# Redesigning a minibinder against NrdR

The target is the transcriptional repressor NrdR from Actinomycetes.

Target sequence: MLCPSCSSDSSRVVDSRTVEQGVSIRRRRECSQCHTRFTTIERSVLLVTKRNGVTEEFSRDKVIKGVRRACQGREVSDDALKRLAHEVEQSIRVQHGSQVQANQIGLAILDPLRKLDEVAYLRFASVYKSFNCAEDFEQEIESLRAHRAHRALQNAAEQVAPPQDVQDEQNAESN

Starting binder: ESELVRQLRALRRAAKDAPDFEDVIDDFIRFLRRNGGSPEILRLFQRFLMADDDEAEEIIRRLEQ

Backbone model:
Amino acid sequence: MLCPSCSSDSSRVVDSRTVEQGVSIRRRRECSQCHTRFTTIERSVLLVTKRNGVTEEFSRDKVIKGVRRACQGREVSDDALKRLAHEVEQSIRVQHGSQVQANQIGLAILDPLRKLDEVAYLRFASVYKSFNCAEDFEQEIESLRAHRAHRALQNAAEQVAPPQDVQDEQNAESN
Amino acid sequence: ESELVRQLRALRRAAKDAPDFEDVIDDFIRFLRRNGGSPEILRLFQRFLMADDDEAEEIIRRLEQ
Repeated sequence: MLCPSCSSDSSRVVDSRTVEQGVSIRRRRECSQCHTRFTTIERSVLLVTKRNGVTEEFSRDKVIKGVRRACQGREVSDDALKRLAHEVEQSIRVQHGSQVQANQIGLAILDPLRKLDEVAYLRFASVYKSFNCAEDFEQEIESLRAHRAHRALQNAAEQVAPPQDVQDEQNAESN
Repeated sequence: ESELVRQLRALRRAAKDAPDFEDVIDDFIRFLRRNGGSPEILRLFQRFLMADDDEAEEIIRRLEQ
């Protein structure tokens, strides 16, 4: 492992911890030459199989690029896109292990994207779910309404209100 | 300006200001059904949803000719 400060390949591990629910090992290293301390993340290679059978490594940058197009004209920061791509990778590693089909990545984007921006979600879903009739769009809009209602109930429960759980706070969430 | 072009322009405005986006989609779905569920209109709609500003203007320009 090359030192990021002096490019020496001589370093030693001074600490190791399993992180991200077991999918990664975080290591603190010290360079033997310049004594710079740096952190490495070790994880299994995640392979993506495309429709044409070609296999490639999973890429957070490709997730970000795909979602950024759906977010055009929306108030979504690059940091939010990076957090979304990290969440997507983690969910894939937990649920699918080391190899997935490309369409499963698109499906894994849907829930995080819905929470981030519902307009971008609908744009993305129309392509990834292969909508081919008006009913497909109607079902998706009803799904958005249902998720919005569920979030309102969940937010009300989190406020620790003693008497009731029927309060609707969905209109306080931004989209 | 045709009804299709009006619907696409409404979609573009709603996508930026979001509070009525679902209502604009519902209106387009009703328009699509009045036109027999045309696959061509549906594919154009999907392309328009993902278009950037330059591509969206090109789509409208071609429709107006």

All structures and binding changes here are a model's predictions for each variant, not measurements.

1. The first candidate carried F45L+L49K+D52E. Binder F45 and L49 had rested against target F137, L49 also met target R123, and D52 only grazed target Q72. The modelled interface deteriorated, and the binder could not be placed reliably. A lysine probably sat badly between an aromatic ring and a positive arginine, though the mutations were not tested separately.

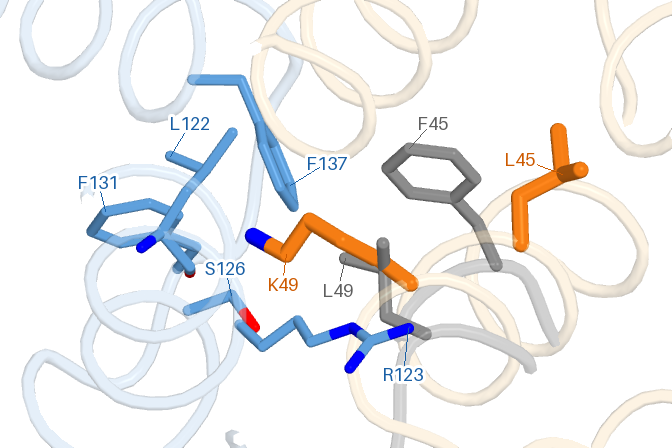
L49K and F45L overlaid on the earlier pose near target R123 and F137, with old side chains gray, new ones orange and target residues blue. Each close-up shows one of several predicted models, with close polar atoms joined by dashes; the text counts only contacts that most of the models share.

2. Next came F21V+L42F. Binder F21 had touched target V119 and L122, while L42 lay against target N132, C133 and F137. The modelled interface improved, making this the best design so far. V21 kept the old contacts and added target E118, L144 and R148, and F42 settled along the target loop from F131 to C133. The larger ring may have covered that loop better, but either mutation could have contributed.

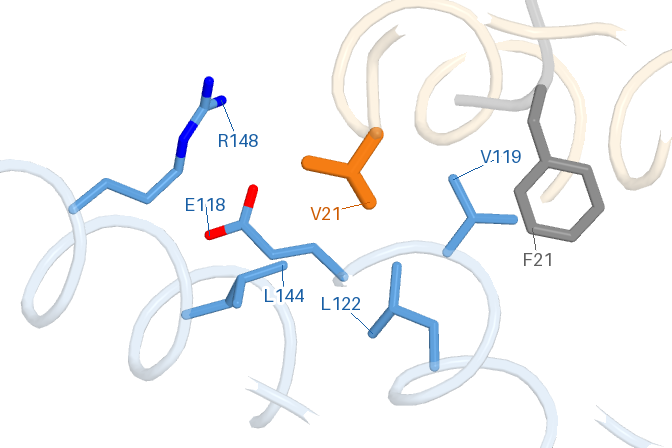
F21V near target V119, L122 and L144, with the old binder overlaid on the new pose.

3. I25V shortened a side chain in binder helix 2 that touched target L122 and I141. By the model, this candidate was more likely to bind, and the mutation was kept. Valine held the same partners, while binder I29 traded target I141 for F137 and binder R33 gained a salt bridge to target E135. Trimming the side chain perhaps let the helix seat more comfortably.

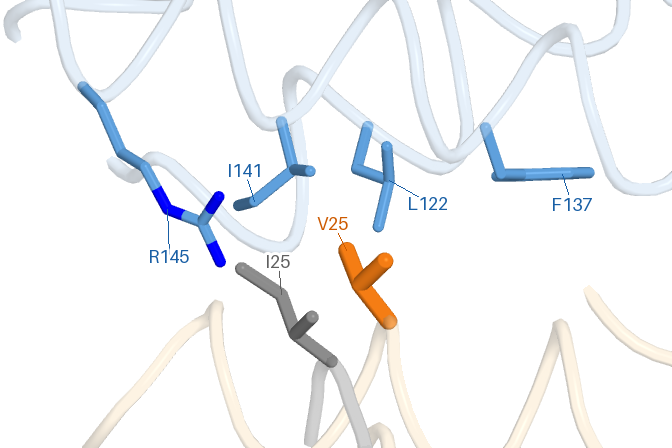
I25V beside target L122, F137 and I141.

4. D17T+V21F+M50Q changed a loop residue that skimmed target R74, a valine against target E118, V119, L122 and L144, and a methionine against target R69, A70 and R123. The modelled interface deteriorated sharply. T17 remained peripheral, F21 kept only V119 and L122, and Q50 touched target V127 and hydrogen-bonded to S126 and the R123 backbone. Binder F28 also lost target F137. Reduced packing may have mattered, but the contacts did not single out a cause.

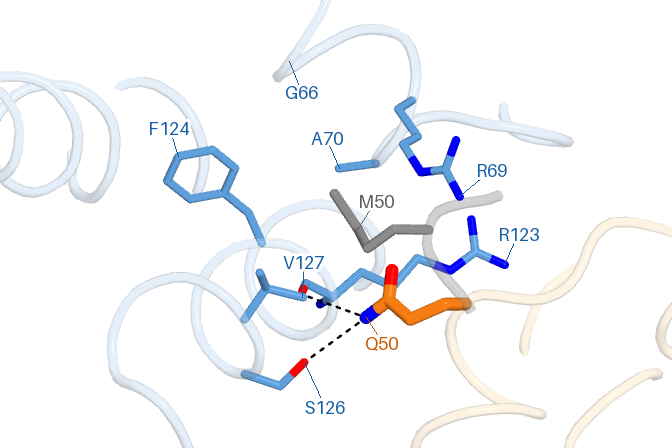
M50Q among target R69, R123, S126 and V127.

5. E22L+I29A+L32I all fell in binder helix 2. E22 had touched target I141 and formed salt bridges with R145 and R148, while binder I29 and L32 together covered target A134, F137 and E138. The model judged this candidate far less likely to bind and gave it no dependable pose. Shrinking I29 and reshaping L32 plausibly removed hydrophobic cover from F137, although that is only an inference.

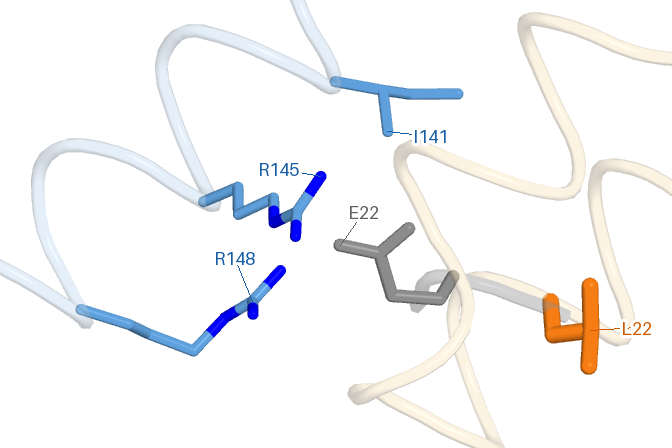
E22L with target I141, R145 and R148.

6. In A18Y+L32K+D52L, the alanine had made a backbone hydrogen bond to target R74, the leucine had touched target A134 and F137, and the aspartate had brushed target Q72. The modelled interface deteriorated greatly, with no trustworthy placement of the binder. Burying a lysine's charge against a hydrophobic patch is one likely cost, and the bulky tyrosine could have been another.

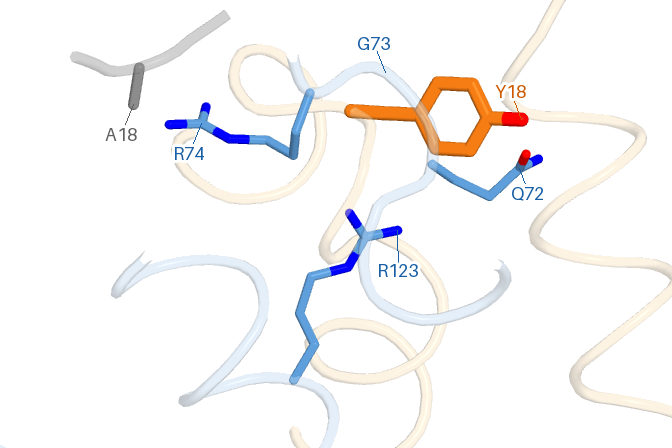
A18Y overlaid on the earlier pose near target Q72, G73 and R74.

7. The next candidate was A15I+E22L+R33K. The backbone of A15 had bonded to target R74, E22 had paired with target R145 and R148, and R33 with target E135 and E138. The modelled interface improved, and all three mutations were carried forward. I15 kept the backbone bond, L22 lay against target L144 and R148, and K33 touched target A134 while retaining E138. Binder D23 and D26 now paired with R145, which may have freed position 22 for hydrophobic packing. E22L alone thus seemed unlikely to explain candidate 5.

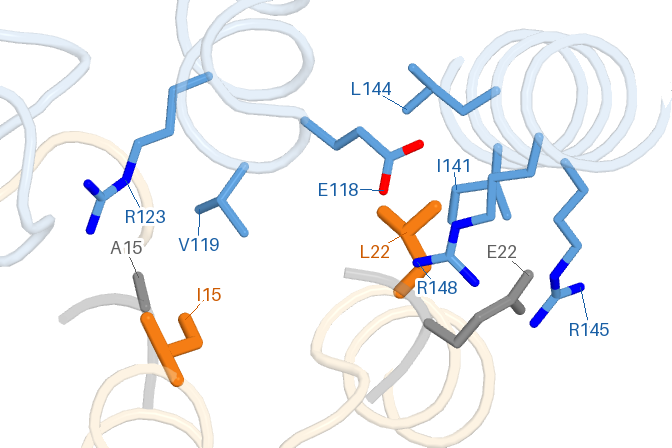
E22L and A15I with target V119, L144, R145 and R148.

8. V21T+D26Q+F42Q altered the valine on target V119, the aspartate paired with target R145, and the ring spanning target N132, C133, A134 and F137. The result was much less likely to bind, by the model. Each new residue found a hydrogen bond to the target: T21 with R74, Q26 with R145, and Q42 with the A134 backbone. These apparently did not repay the loss of aromatic packing and a salt bridge.

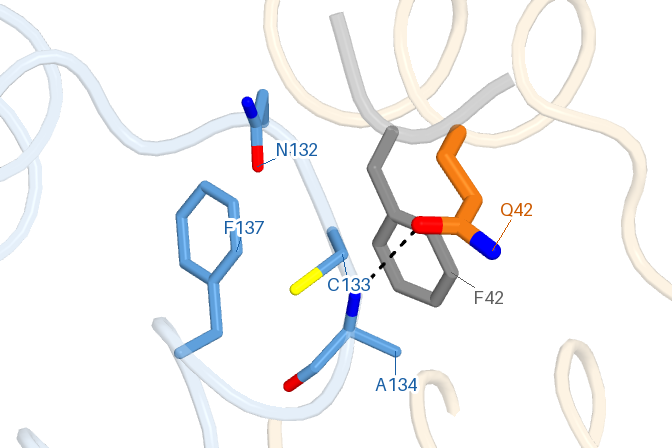
F42Q beside target N132, C133, A134 and F137.

9. I15A+L22E+F42L restored three starting residues. I15 had bonded to target R74 through its backbone, L22 had touched target L144 and R148, and F42 had covered target N132 to A134 and F137. The modelled interface deteriorated. A15 kept its bond, E22 replaced binder D23 as a partner of target R145, and L42 reached only N132 and F137. Less hydrophobic coverage was the likely reason, despite regained backbone bonds to R74.

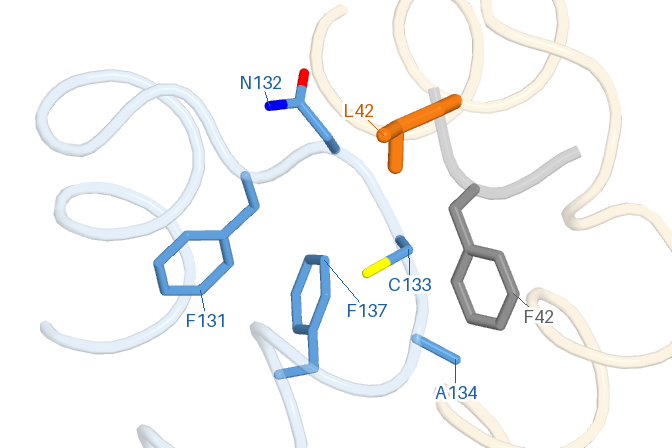
F42L with target F131 to A134 and F137.

10. D26L+F42Y+F45H replaced a salt-bridge partner of target R145 and two phenylalanines in binder helix 3 that touched target F137. By the model, binding became less likely. L26 lay against target E138 and I141, while Y42 and H45 kept their predecessors' contacts. The lost charge pair, or more polar rings beside F137, could account for the decline.

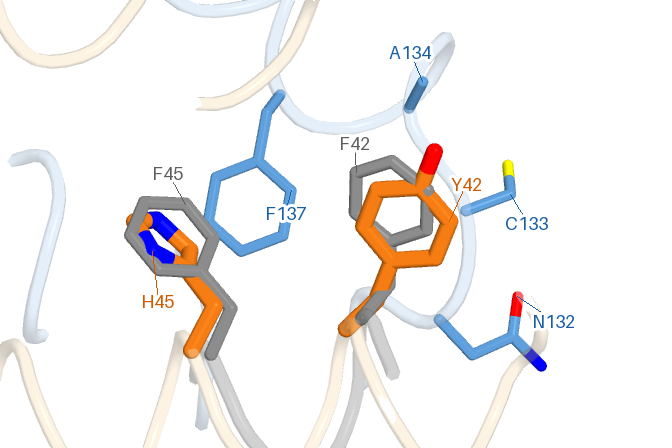
F42Y and F45H near target C133, A134 and F137.

11. In D26E+M50Q, the aspartate had paired with target R145, and the methionine had touched target R69, R123 and V127 and made a backbone bond to Q72. The modelled interface was essentially unchanged, and neither mutation was kept. E26 preserved the salt bridge and reached target I141, while Q50 hydrogen-bonded to target S126 and the R123 backbone. Both seemed tolerable here, which argued against M50Q as the sole cause of candidate 4's decline.

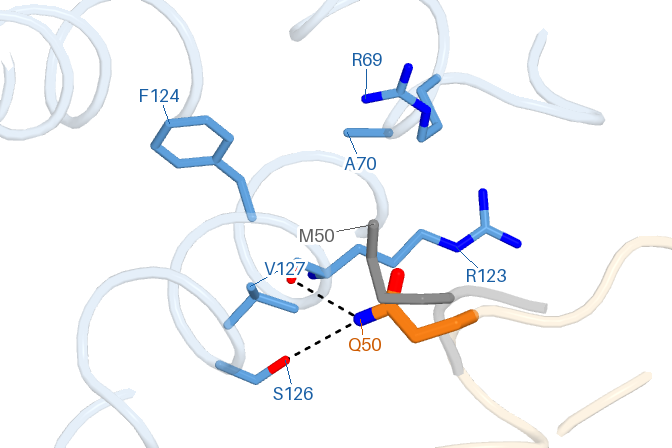
M50Q with target R69, R123, S126 and V127.

12. L22P+F45Y changed the leucine on target L144 and R148 and a phenylalanine on target F137. The modelled interface deteriorated steeply. P22 touched only target I141, Y45 had no consistent target contact, and binder V21 lost target V119. Proline may have disturbed the beginning of helix 2, and tyrosine's hydroxyl may have suited the hydrophobic site poorly.

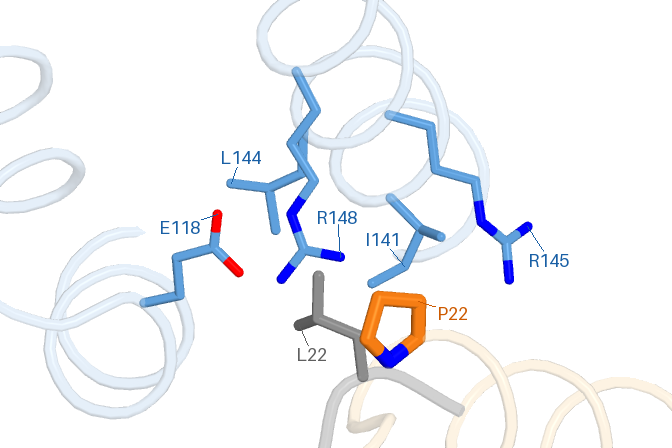
L22P near target I141, L144 and R148.

13. With L22V+R43K+E55K, the outgoing leucine had touched target L144 and R148, the arginine had grazed target F131 and N132, and the glutamate had paired with target R69. The model rated this candidate less likely to bind. V22 kept its partners and added target I141, and K43 met N132, but K55 made no lasting contact. Reversing the charge opposite R69 was a plausible cause, though it was not isolated.

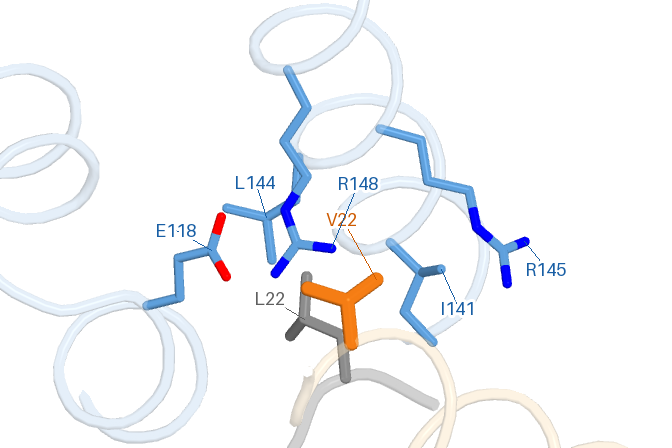
L22V beside target I141, L144 and R148.

14. V21F was then tried alone, where the binder's valine touched target V119. The candidate was about as likely to bind, by the model, so the best design so far stood. F21 added target L122, while binder D20 lost its salt bridge to target R148. Position 21 seemed to accept either hydrophobic side chain, hinting that L42F had mattered more in candidate 2.

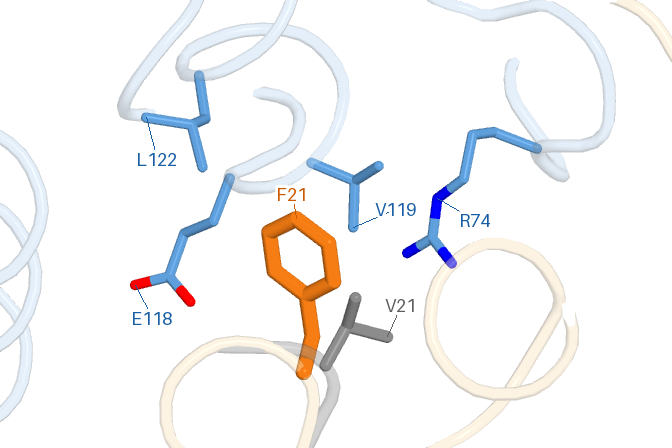
V21F with target E118, V119 and L122.

15. K33S+A51L+D52L changed a lysine that touched target A134 and paired with E138, plus two loop residues near target Q72. A51 had bonded to Q72 through its backbone, whereas D52 had hardly reached it. The modelled interface deteriorated severely, and no reliable pose emerged. The missing salt bridge or two greasy side chains in the loop might have been responsible, but there were no new contacts to judge by.

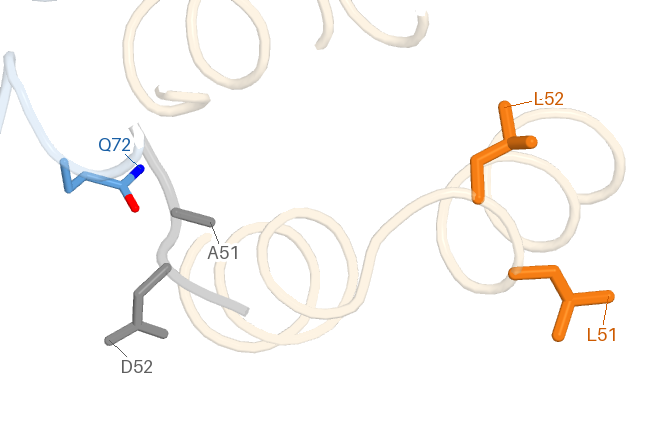
A51L and D52L overlaid on the earlier pose beside target Q72.

16. V21F+G37N+D53P replaced the valine on target V119 and two residues with no consistent target contact, one in a loop and one in helix 4. The modelled interface improved, and the mutations were kept. F21 touched target V119 and L122, N37 brushed target A134, and P53 rested on target G73. Binder K16 also regained its backbone bond to target R74. Since V21F alone had made little difference, the gain probably involved G37N or D53P. Proline may have steadied the start of helix 4 beside the target loop.

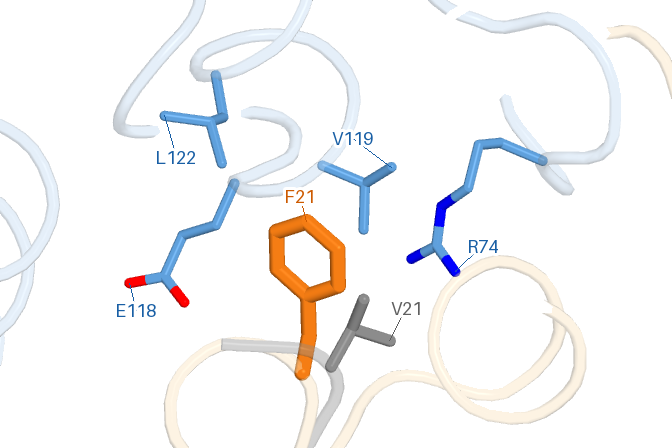
V21F near target R74, V119 and L122.

Candidate 16 was the best design overall and, by the model, far more likely to bind than the starting binder. Its interface was predicted with confidence. It carried A15I+E22L+I25V+R33K+G37N+L42F+D53P, with position 21 back at phenylalanine.

Final binder: ESELVRQLRALRRAIKDAPDFLDVVDDFIRFLKRNGNSPEIFRLFQRFLMADPDEAEEIIRRLEQ

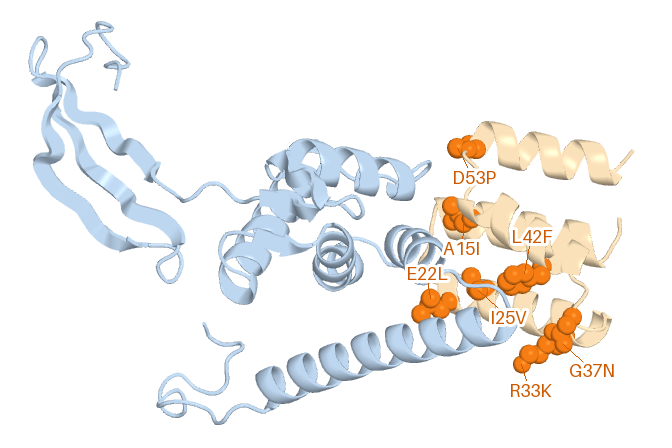
The final complex, with the target pale blue, the binder pale orange and side chains that differ from the start as orange spheres.

Against this target, the predictions favor hydrophobic cover around target F137, supplied by binder I29, F42, F45 and L49. Phenylalanine at 42 also covers the target loop at N132 and C133. A second target patch, made of V119, L122, I141 and L144, suits valine or phenylalanine at binder position 21, leucine at 22 and valine at 25. Only that last choice was shown to help on its own.

Around this core, the predictions favor complementary charges: binder D23 and an acidic residue at 26 facing target R145, and a basic residue at 33 facing target E138. Backbone hydrogen bonds tie binder positions 15 and 16 to target R74, and 49 and 51 to target R123, while binder Q46 bonds to the backbone of target F131.

The model disfavored candidates with lysine at binder position 32, 49 or 55, more polar side chains at 42 or 45, alanine at 29, proline at 22, or leucines at 51 and 52. Each came with other mutations, so these are cautions rather than firm rules.